# Side-chain variants of a minibinder against Rrp4

Target, exosome complex component Rrp4 from Methanothermus fervidus: MLFVKERDIVVPGEKLAGNDYIAGRGTFIEEDKIYSSVVGLVSIKGKRIEVIPLQGKYIPKKNDSVIGKVVDVKFARWIVDIRSPYSAILPVSEVIDKGKKNLEEIFGIGDTLFLKIIEVDEVKKVKLGLHEGGPIKLEGGTLAYITPSKVPRVIGRKGSMIKMLKKLTNCEILLGQNGVIWVKGDKKMEEIVKRALEMIDREAHTSGLTDRVKEFIIRSIE

Starting minibinder, 78 residues: GADEIEEEDLEESIEEILRQIPGAYRRIRNVRARARAAGGMTPALQDELDRLQFLVGMLYNALAMARRALARVRRRMQ

A model of the two together, with the target as the first chain:
Amino acid sequence: MLFVKERDIVVPGEKLAGNDYIAGRGTFIEEDKIYSSVVGLVSIKGKRIEVIPLQGKYIPKKNDSVIGKVVDVKFARWIVDIRSPYSAILPVSEVIDKGKKNLEEIFGIGDTLFLKIIEVDEVKKVKLGLHEGGPIKLEGGTLAYITPSKVPRVIGRKGSMIKMLKKLTNCEILLGQNGVIWVKGDKKMEEIVKRALEMIDREAHTSGLTDRVKEFIIRSIE
Amino acid sequence: GADEIEEEDLEESIEEILRQIPGAYRRIRNVRARARAAGGMTPALQDELDRLQFLVGMLYNALAMARRALARVRRRMQ
């Protein structure tokens, strides 16, 4: 007996299934019933029920900017990994201004794309699109990763943190709200930015962070 | 097996293609309406129309290819 549906979002202690199911990851059994142990997304495969944890994961929201990687090319869409439990696609109709016939000629597997979320449906499928203006395919540089909830701290008040990072290192920096950050500049400076981002991720909740990051960068340049 | 996975993937691809086709035609109708309001087809509107007609052709070709691939998979499974 199921009390939930595939891809429902559940909380700890929520009843999921009877003893006719097999408890998987993210669940526990109590009194012959299966319950969620985490906040997560229900996954049902045959008689096995699991909960995929959402804690620390990126939850897509319409109009978010994300940085994703192409993982597959289908007949009329790209499958894009956006570091989320939600599946994401880029439909070819969103890219028609390129004029190319083959999807692989536009974007191939492994390409890094700067994209916008245009829709998230009731079954947690994400439709991606292009930004008006600016880059789409990100070439060169390097990727850094932070906890998605800490992206606002990388920006800082009135953009103070991100402006300081760019100014001191002369790097191009693009932020995905999914916690993926693209950094392009001199190789040494890219590494310095990556280490600064790790510091921000670790210390995001502390006071005086902006000054400490600035001091770290200045010392690392010397 | 592999055939069942490929069948499901092709079915999803066909469904996605079918979802995109009505939007492409709506955009074509919109371009033509804008041309009428402007007193005729401008070079910019013609370029937009050409790109949308290319998209429609691409979608129908993809649909035909996906349907042929699906038919082949289903014959293998019989």

The site on Rrp4 combines nonpolar side chains (Phe75, Ala76, Ile89, Pro91, Val92, Leu103) with basic strand residues (Lys74, Arg77, Lys125), the polar Ser93, and a lysine-rich loop from Ile96 to Lys101. The binder's first helix runs past target Lys74, Arg77 and Ser93, its second lies along the loop, and both touch Phe75.

All structures and binding effects here come from computation, not experiment. Each trial mutates the baseline, the best design so far, and is compared with it.

## Trial 1: Glu8 to Ala, Gln20 to Glu, Asn30 to Asp

Together, Glu8 to Ala, Gln20 to Glu and Asn30 to Asp are expected to hurt binding. Of these first-helix residues, only Gln20 steadily touches the target, resting against Pro91 and hydrogen bonding to Ser93 and the backbones of Ala76 and Ser93. Glutamate, lacking the amide donor, keeps only the Ser93 side-chain bond. That loss may matter, but the mutations are not tested separately. The baseline stays.

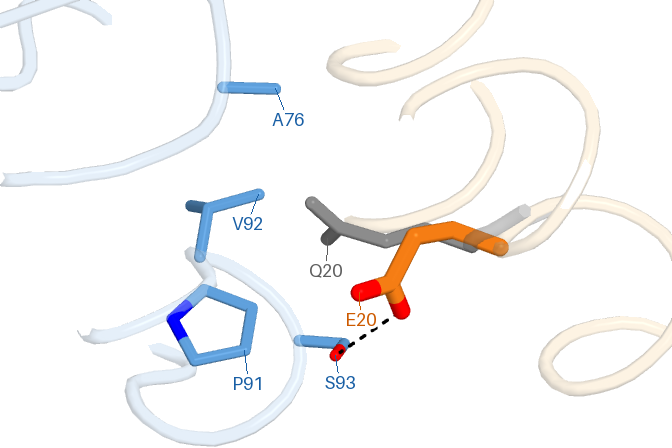
Gln20 to Glu, with the old side chain gray, the new one orange, and target Ala76, Pro91, Val92 and Ser93 blue. Only one of the repeated predictions is pictured each time, with dashes for its possible hydrogen bonds; the discussion ignores those that don't recur across predictions.

## Trial 2: Phe54 to Glu

Phe54 to Glu leaves computed binding about the same. On the second helix, the ring lies against target Gly99, Lys100 and Lys101, whereas glutamate only grazes this loop. The ring's packing therefore seems to add little. Phe54 stays.

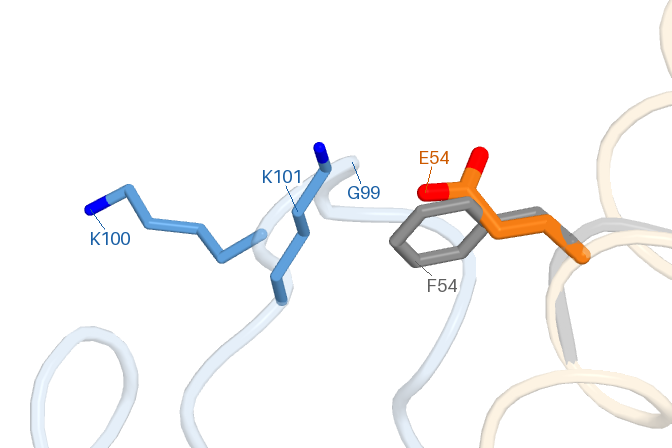
Phe54 to Glu beside target Gly99, Lys100 and Lys101.

## Trial 3: Met58 to Ala

Met58 to Ala is predicted to destabilize the complex severely. Methionine reaches from the second helix to target Lys101, and with alanine the binder has no reliable placement. The long, flexible side chain probably fills space that a methyl group cannot. Met58 is retained.

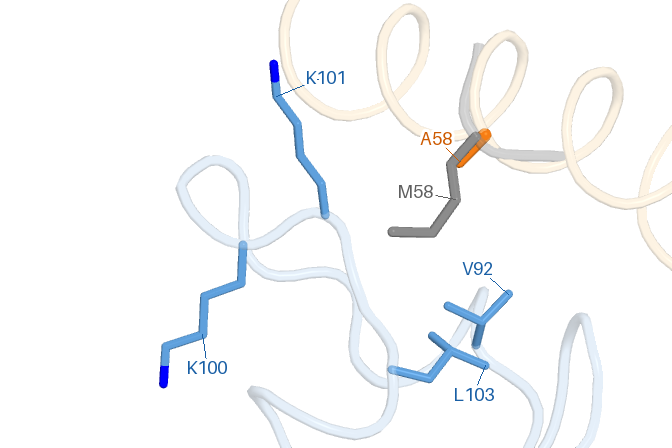
Met58 to Ala among target Val92, Lys100, Lys101 and Leu103.

## Trial 4: Phe54 to His

With Phe54 to His, computed binding goes up. Histidine keeps the contact with target Gly99 and replaces packing against Lys100 and Lys101 with a hydrogen bond to the Lys100 backbone. A ring capable of hydrogen bonding plausibly suits this loop's backbone better than phenylalanine does. His54 joins the baseline.

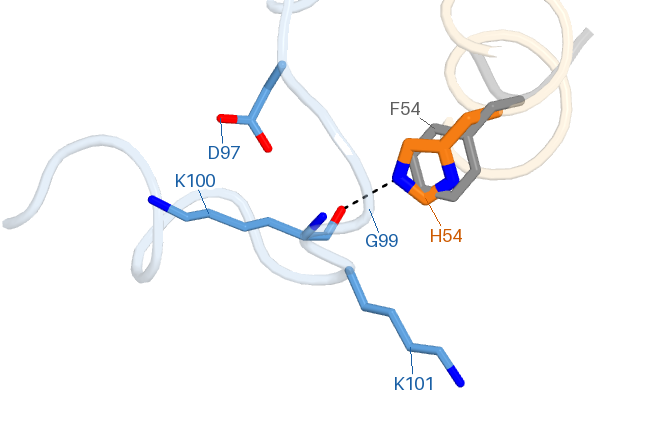
Phe54 to His beside target Asp97, Gly99, Lys100 and Lys101.

## Trial 5: Glu16 to Phe

The predicted effect of Glu16 to Phe is negative. Glutamate on the first helix leans on target Arg77, while the ring also covers Ala76, Ile89 and Pro91. However, binder Asp9 loses its salt bridge to Lys74, Ser13 its hydrogen bond to Arg77, and Ile17 its contact with Ala76. In this background, those losses may outweigh the added packing. The baseline is unchanged.

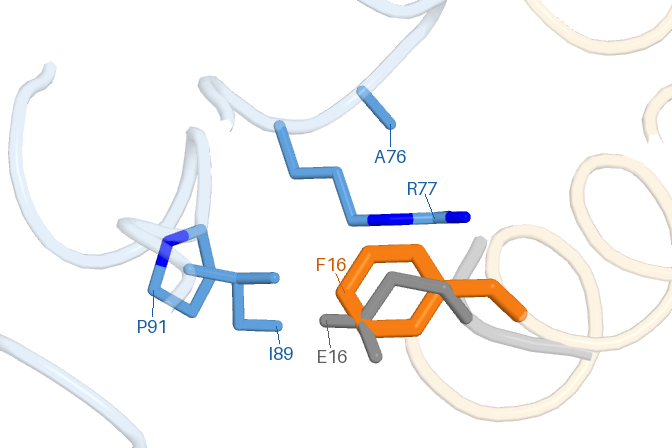
Glu16 to Phe with target Ala76, Arg77, Ile89 and Pro91.

## Trial 6: Glu12 to Trp

Computed binding goes down sharply with Glu12 to Trp. This first-helix position trades a salt bridge with target Lys125 for packing against Ile89 and Lys125. Binder Leu10 and Ile17 lose touch with target Phe75 and Ala76, and binder Asp47 loses its salt bridge to Lys98. Both the missing charge and the added bulk could contribute. Glu12 stays.

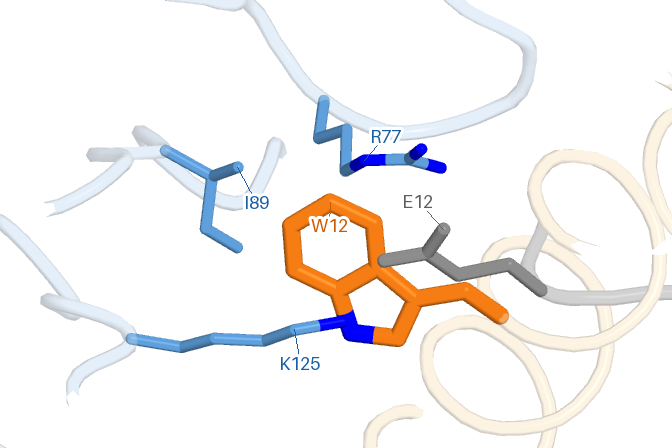
Glu12 to Trp near target Arg77, Ile89 and Lys125.

## Trial 7: Asp9 to Glu, Glu16 to Phe, Ala62 to Glu

Combining Asp9 to Glu, Glu16 to Phe and Ala62 to Glu is expected to hurt greatly. The original residues meet target Lys74, Arg77 and Phe75, respectively. The variant's placement is too uncertain for contacts to explain the result or single out a mutation. None is carried forward.

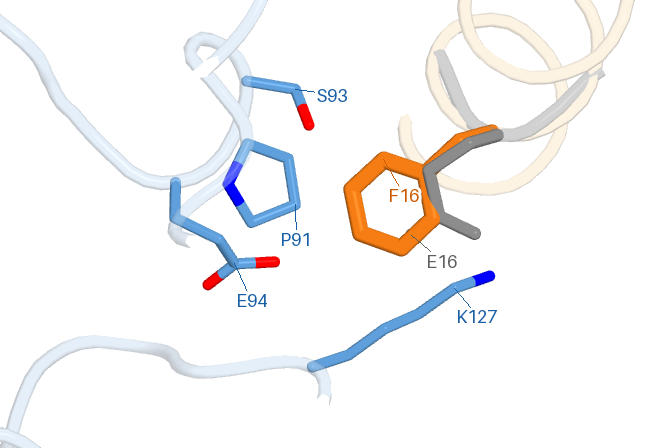
Glu16 to Phe, with the old binder overlaid on the new pose, near target Pro91, Ser93, Glu94 and Lys127.

## Trial 8: Leu10 to Met

The predicted effect of Leu10 to Met is neutral. Either side chain extends from the first helix onto target Phe75, suggesting that nonpolar groups of similar size serve equally here. Leu10 remains.

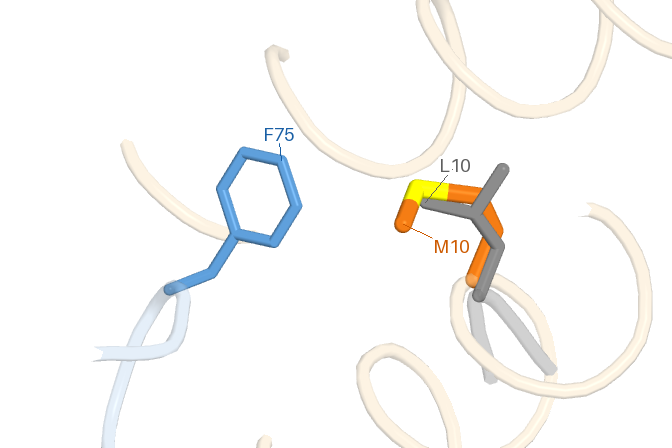
Leu10 to Met against target Phe75.

## Trial 9: Glu16 to Asp

Glu16 to Asp is expected to make little difference. The shorter acid stays against target Arg77 and forms a salt bridge with it, as does binder Glu12. Meanwhile, binder Ser13 loses its bond to Arg77, and binder Arg19 brings a like charge close. These changes may cancel, and the baseline keeps Glu16.

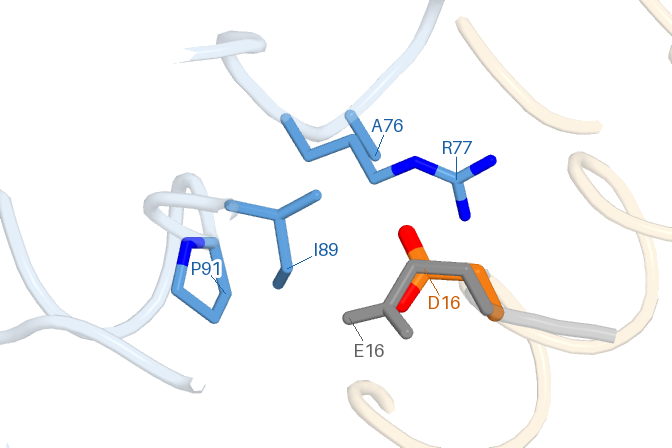
Glu16 to Asp with target Ala76, Arg77, Ile89 and Pro91.

## Trial 10: Arg51 to Lys

Arg51 to Lys is predicted to stabilize the complex slightly. Arginine on the second helix touches target Ile96 and Lys98, while lysine keeps the charge and only the Ile96 contact. The contacts do not explain the small gain. Lys51 enters the baseline.

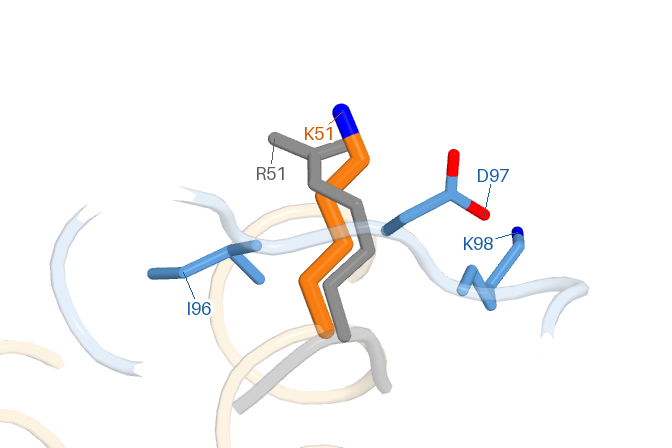
Arg51 to Lys beside target Ile96, Asp97 and Lys98.

## Trial 11: Leu52 to Trp

With Leu52 to Trp, computed binding goes down a little. Both side chains reach target Ile96 from the second helix, but with tryptophan, binder Gln20 loses its packing against target Ser93 and Arg27 its hydrogen bond to that residue's backbone. The large ring may nudge the neighboring helix. Leu52 stays.

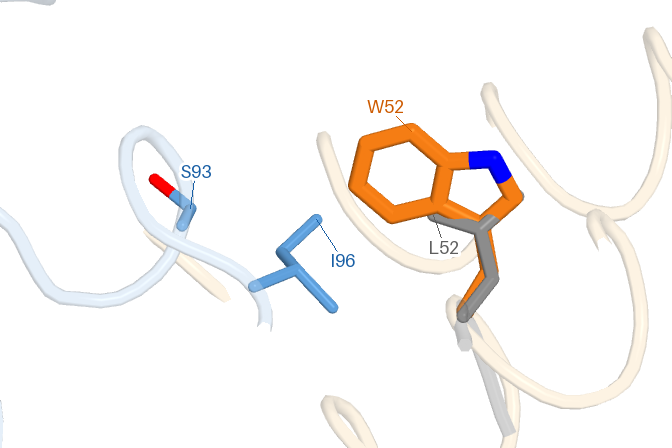
Leu52 to Trp near target Ser93 and Ile96.

## Trial 12: Gln20 to His

Gln20 to His has a strongly negative predicted effect. Glutamine hydrogen bonds to target Ala76 and Ser93, whereas the histidine variant yields no trustworthy arrangement of the complex. A rigid ring may fit poorly where a slender polar side chain reaches Ser93. The baseline holds.

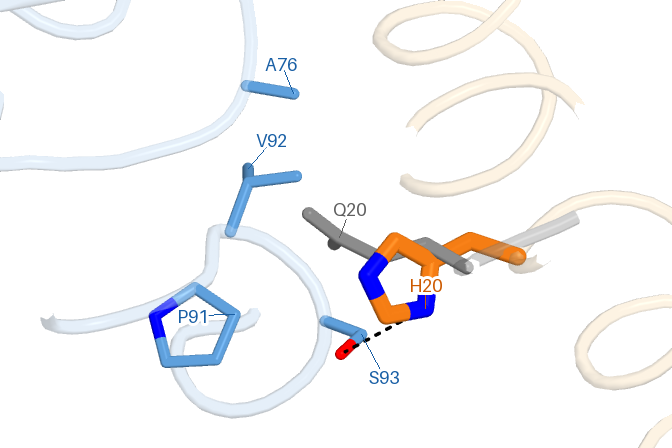
Gln20 to His with target Ala76, Pro91, Val92 and Ser93.

## Trial 13: Glu16 to Phe, Gln20 to Glu, Ala62 to Glu

Glu16 to Phe, Gln20 to Glu and Ala62 to Glu together are expected to help. Phe16 extends the contact with target Arg77 to Ala76, Ile89 and Pro91, this time without costing binder Asp9 and Ser13 their polar contacts. Glu20 keeps only a hydrogen bond to Ser93. On the second helix, Glu62 retains alanine's contact with target Phe75, adds Ala76 and Leu103, and hydrogen bonds to the Ala76 backbone.

Each mutation appears in an earlier unfavorable variant, so context matters. Possibly Glu62 takes over the Ala76 backbone as Gln20 releases it, though no trial isolates this. All three enter the baseline.

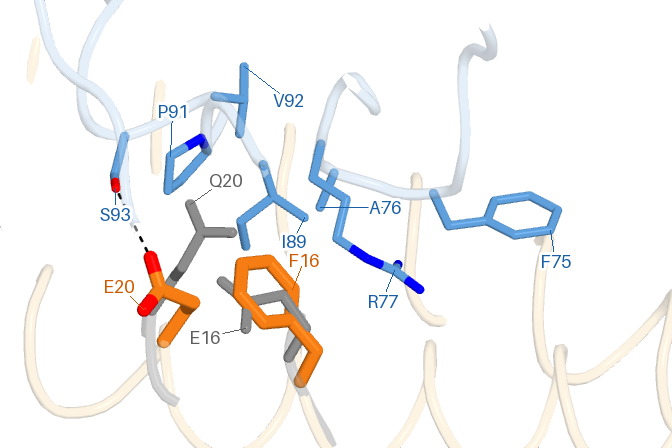
Glu16 to Phe and Gln20 to Glu with target Phe75, Ala76, Arg77, Ile89, Pro91 and Ser93.

## Trial 14: Gly1 to Ser, Glu20 to Gln, Met58 to Phe

Gly1 to Ser, Glu20 to Gln and Met58 to Phe are jointly predicted to destabilize the complex greatly. In the baseline, terminal Gly1 has no lasting contact, Glu20 bonds to target Ser93, and Met58 touches Val92. The variant cannot be placed reliably. Crowding by Phe58, or competition between Gln20 and Glu62, is possible but unproven. The baseline stays.

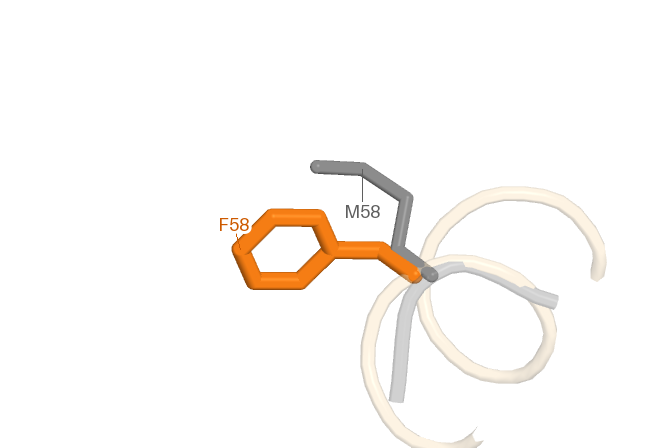
Met58 to Phe, with the old binder overlaid on the new pose.

## The resulting design and what Rrp4 favors

The best design, from trial 13: GADEIEEEDLEESIEFILREIPGAYRRIRNVRARARAAGGMTPALQDELDKLQHLVGMLYNELAMARRALARVRRRMQ

It carries Phe16, Glu20, Lys51, His54 and Glu62. Its computed binding is far better than the start's, and its interface is confidently predicted.

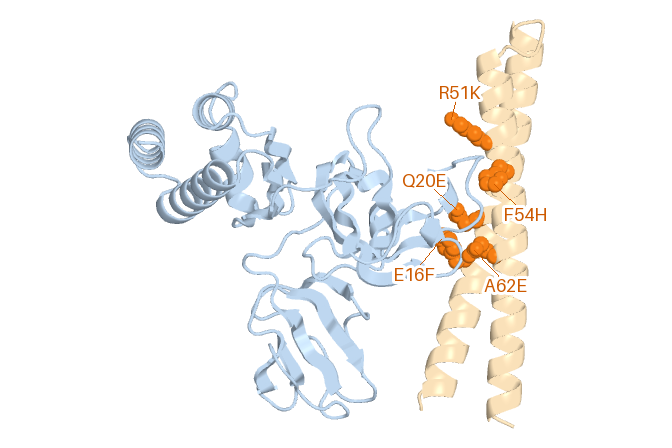
The final complex, with the target pale blue, the binder pale orange, and side chains that differ from the start as orange spheres.

The predictions favor a nonpolar center: binder Leu10, Met65 and Ala66 around target Phe75, Ile17 on Ala76, and Leu55 and a long, flexible Met58 on Val92. Around it, they favor acids facing lysines, with binder Asp9 at target Lys74, Glu12 at Lys125, and Asp47 and Asp50 at Lys98. Along the target loop, they prefer a hydrogen-bonding histidine at binder position 54 and, slightly, lysine at 51. Aromatic Phe16 is favored only in the variant that also has Glu20 bonding to target Ser93 and Glu62 to the Ala76 backbone.

The predictions disfavor shrinking binder Met58 to alanine, placing histidine at 20, and introducing tryptophan at 12 or, more mildly, at 52.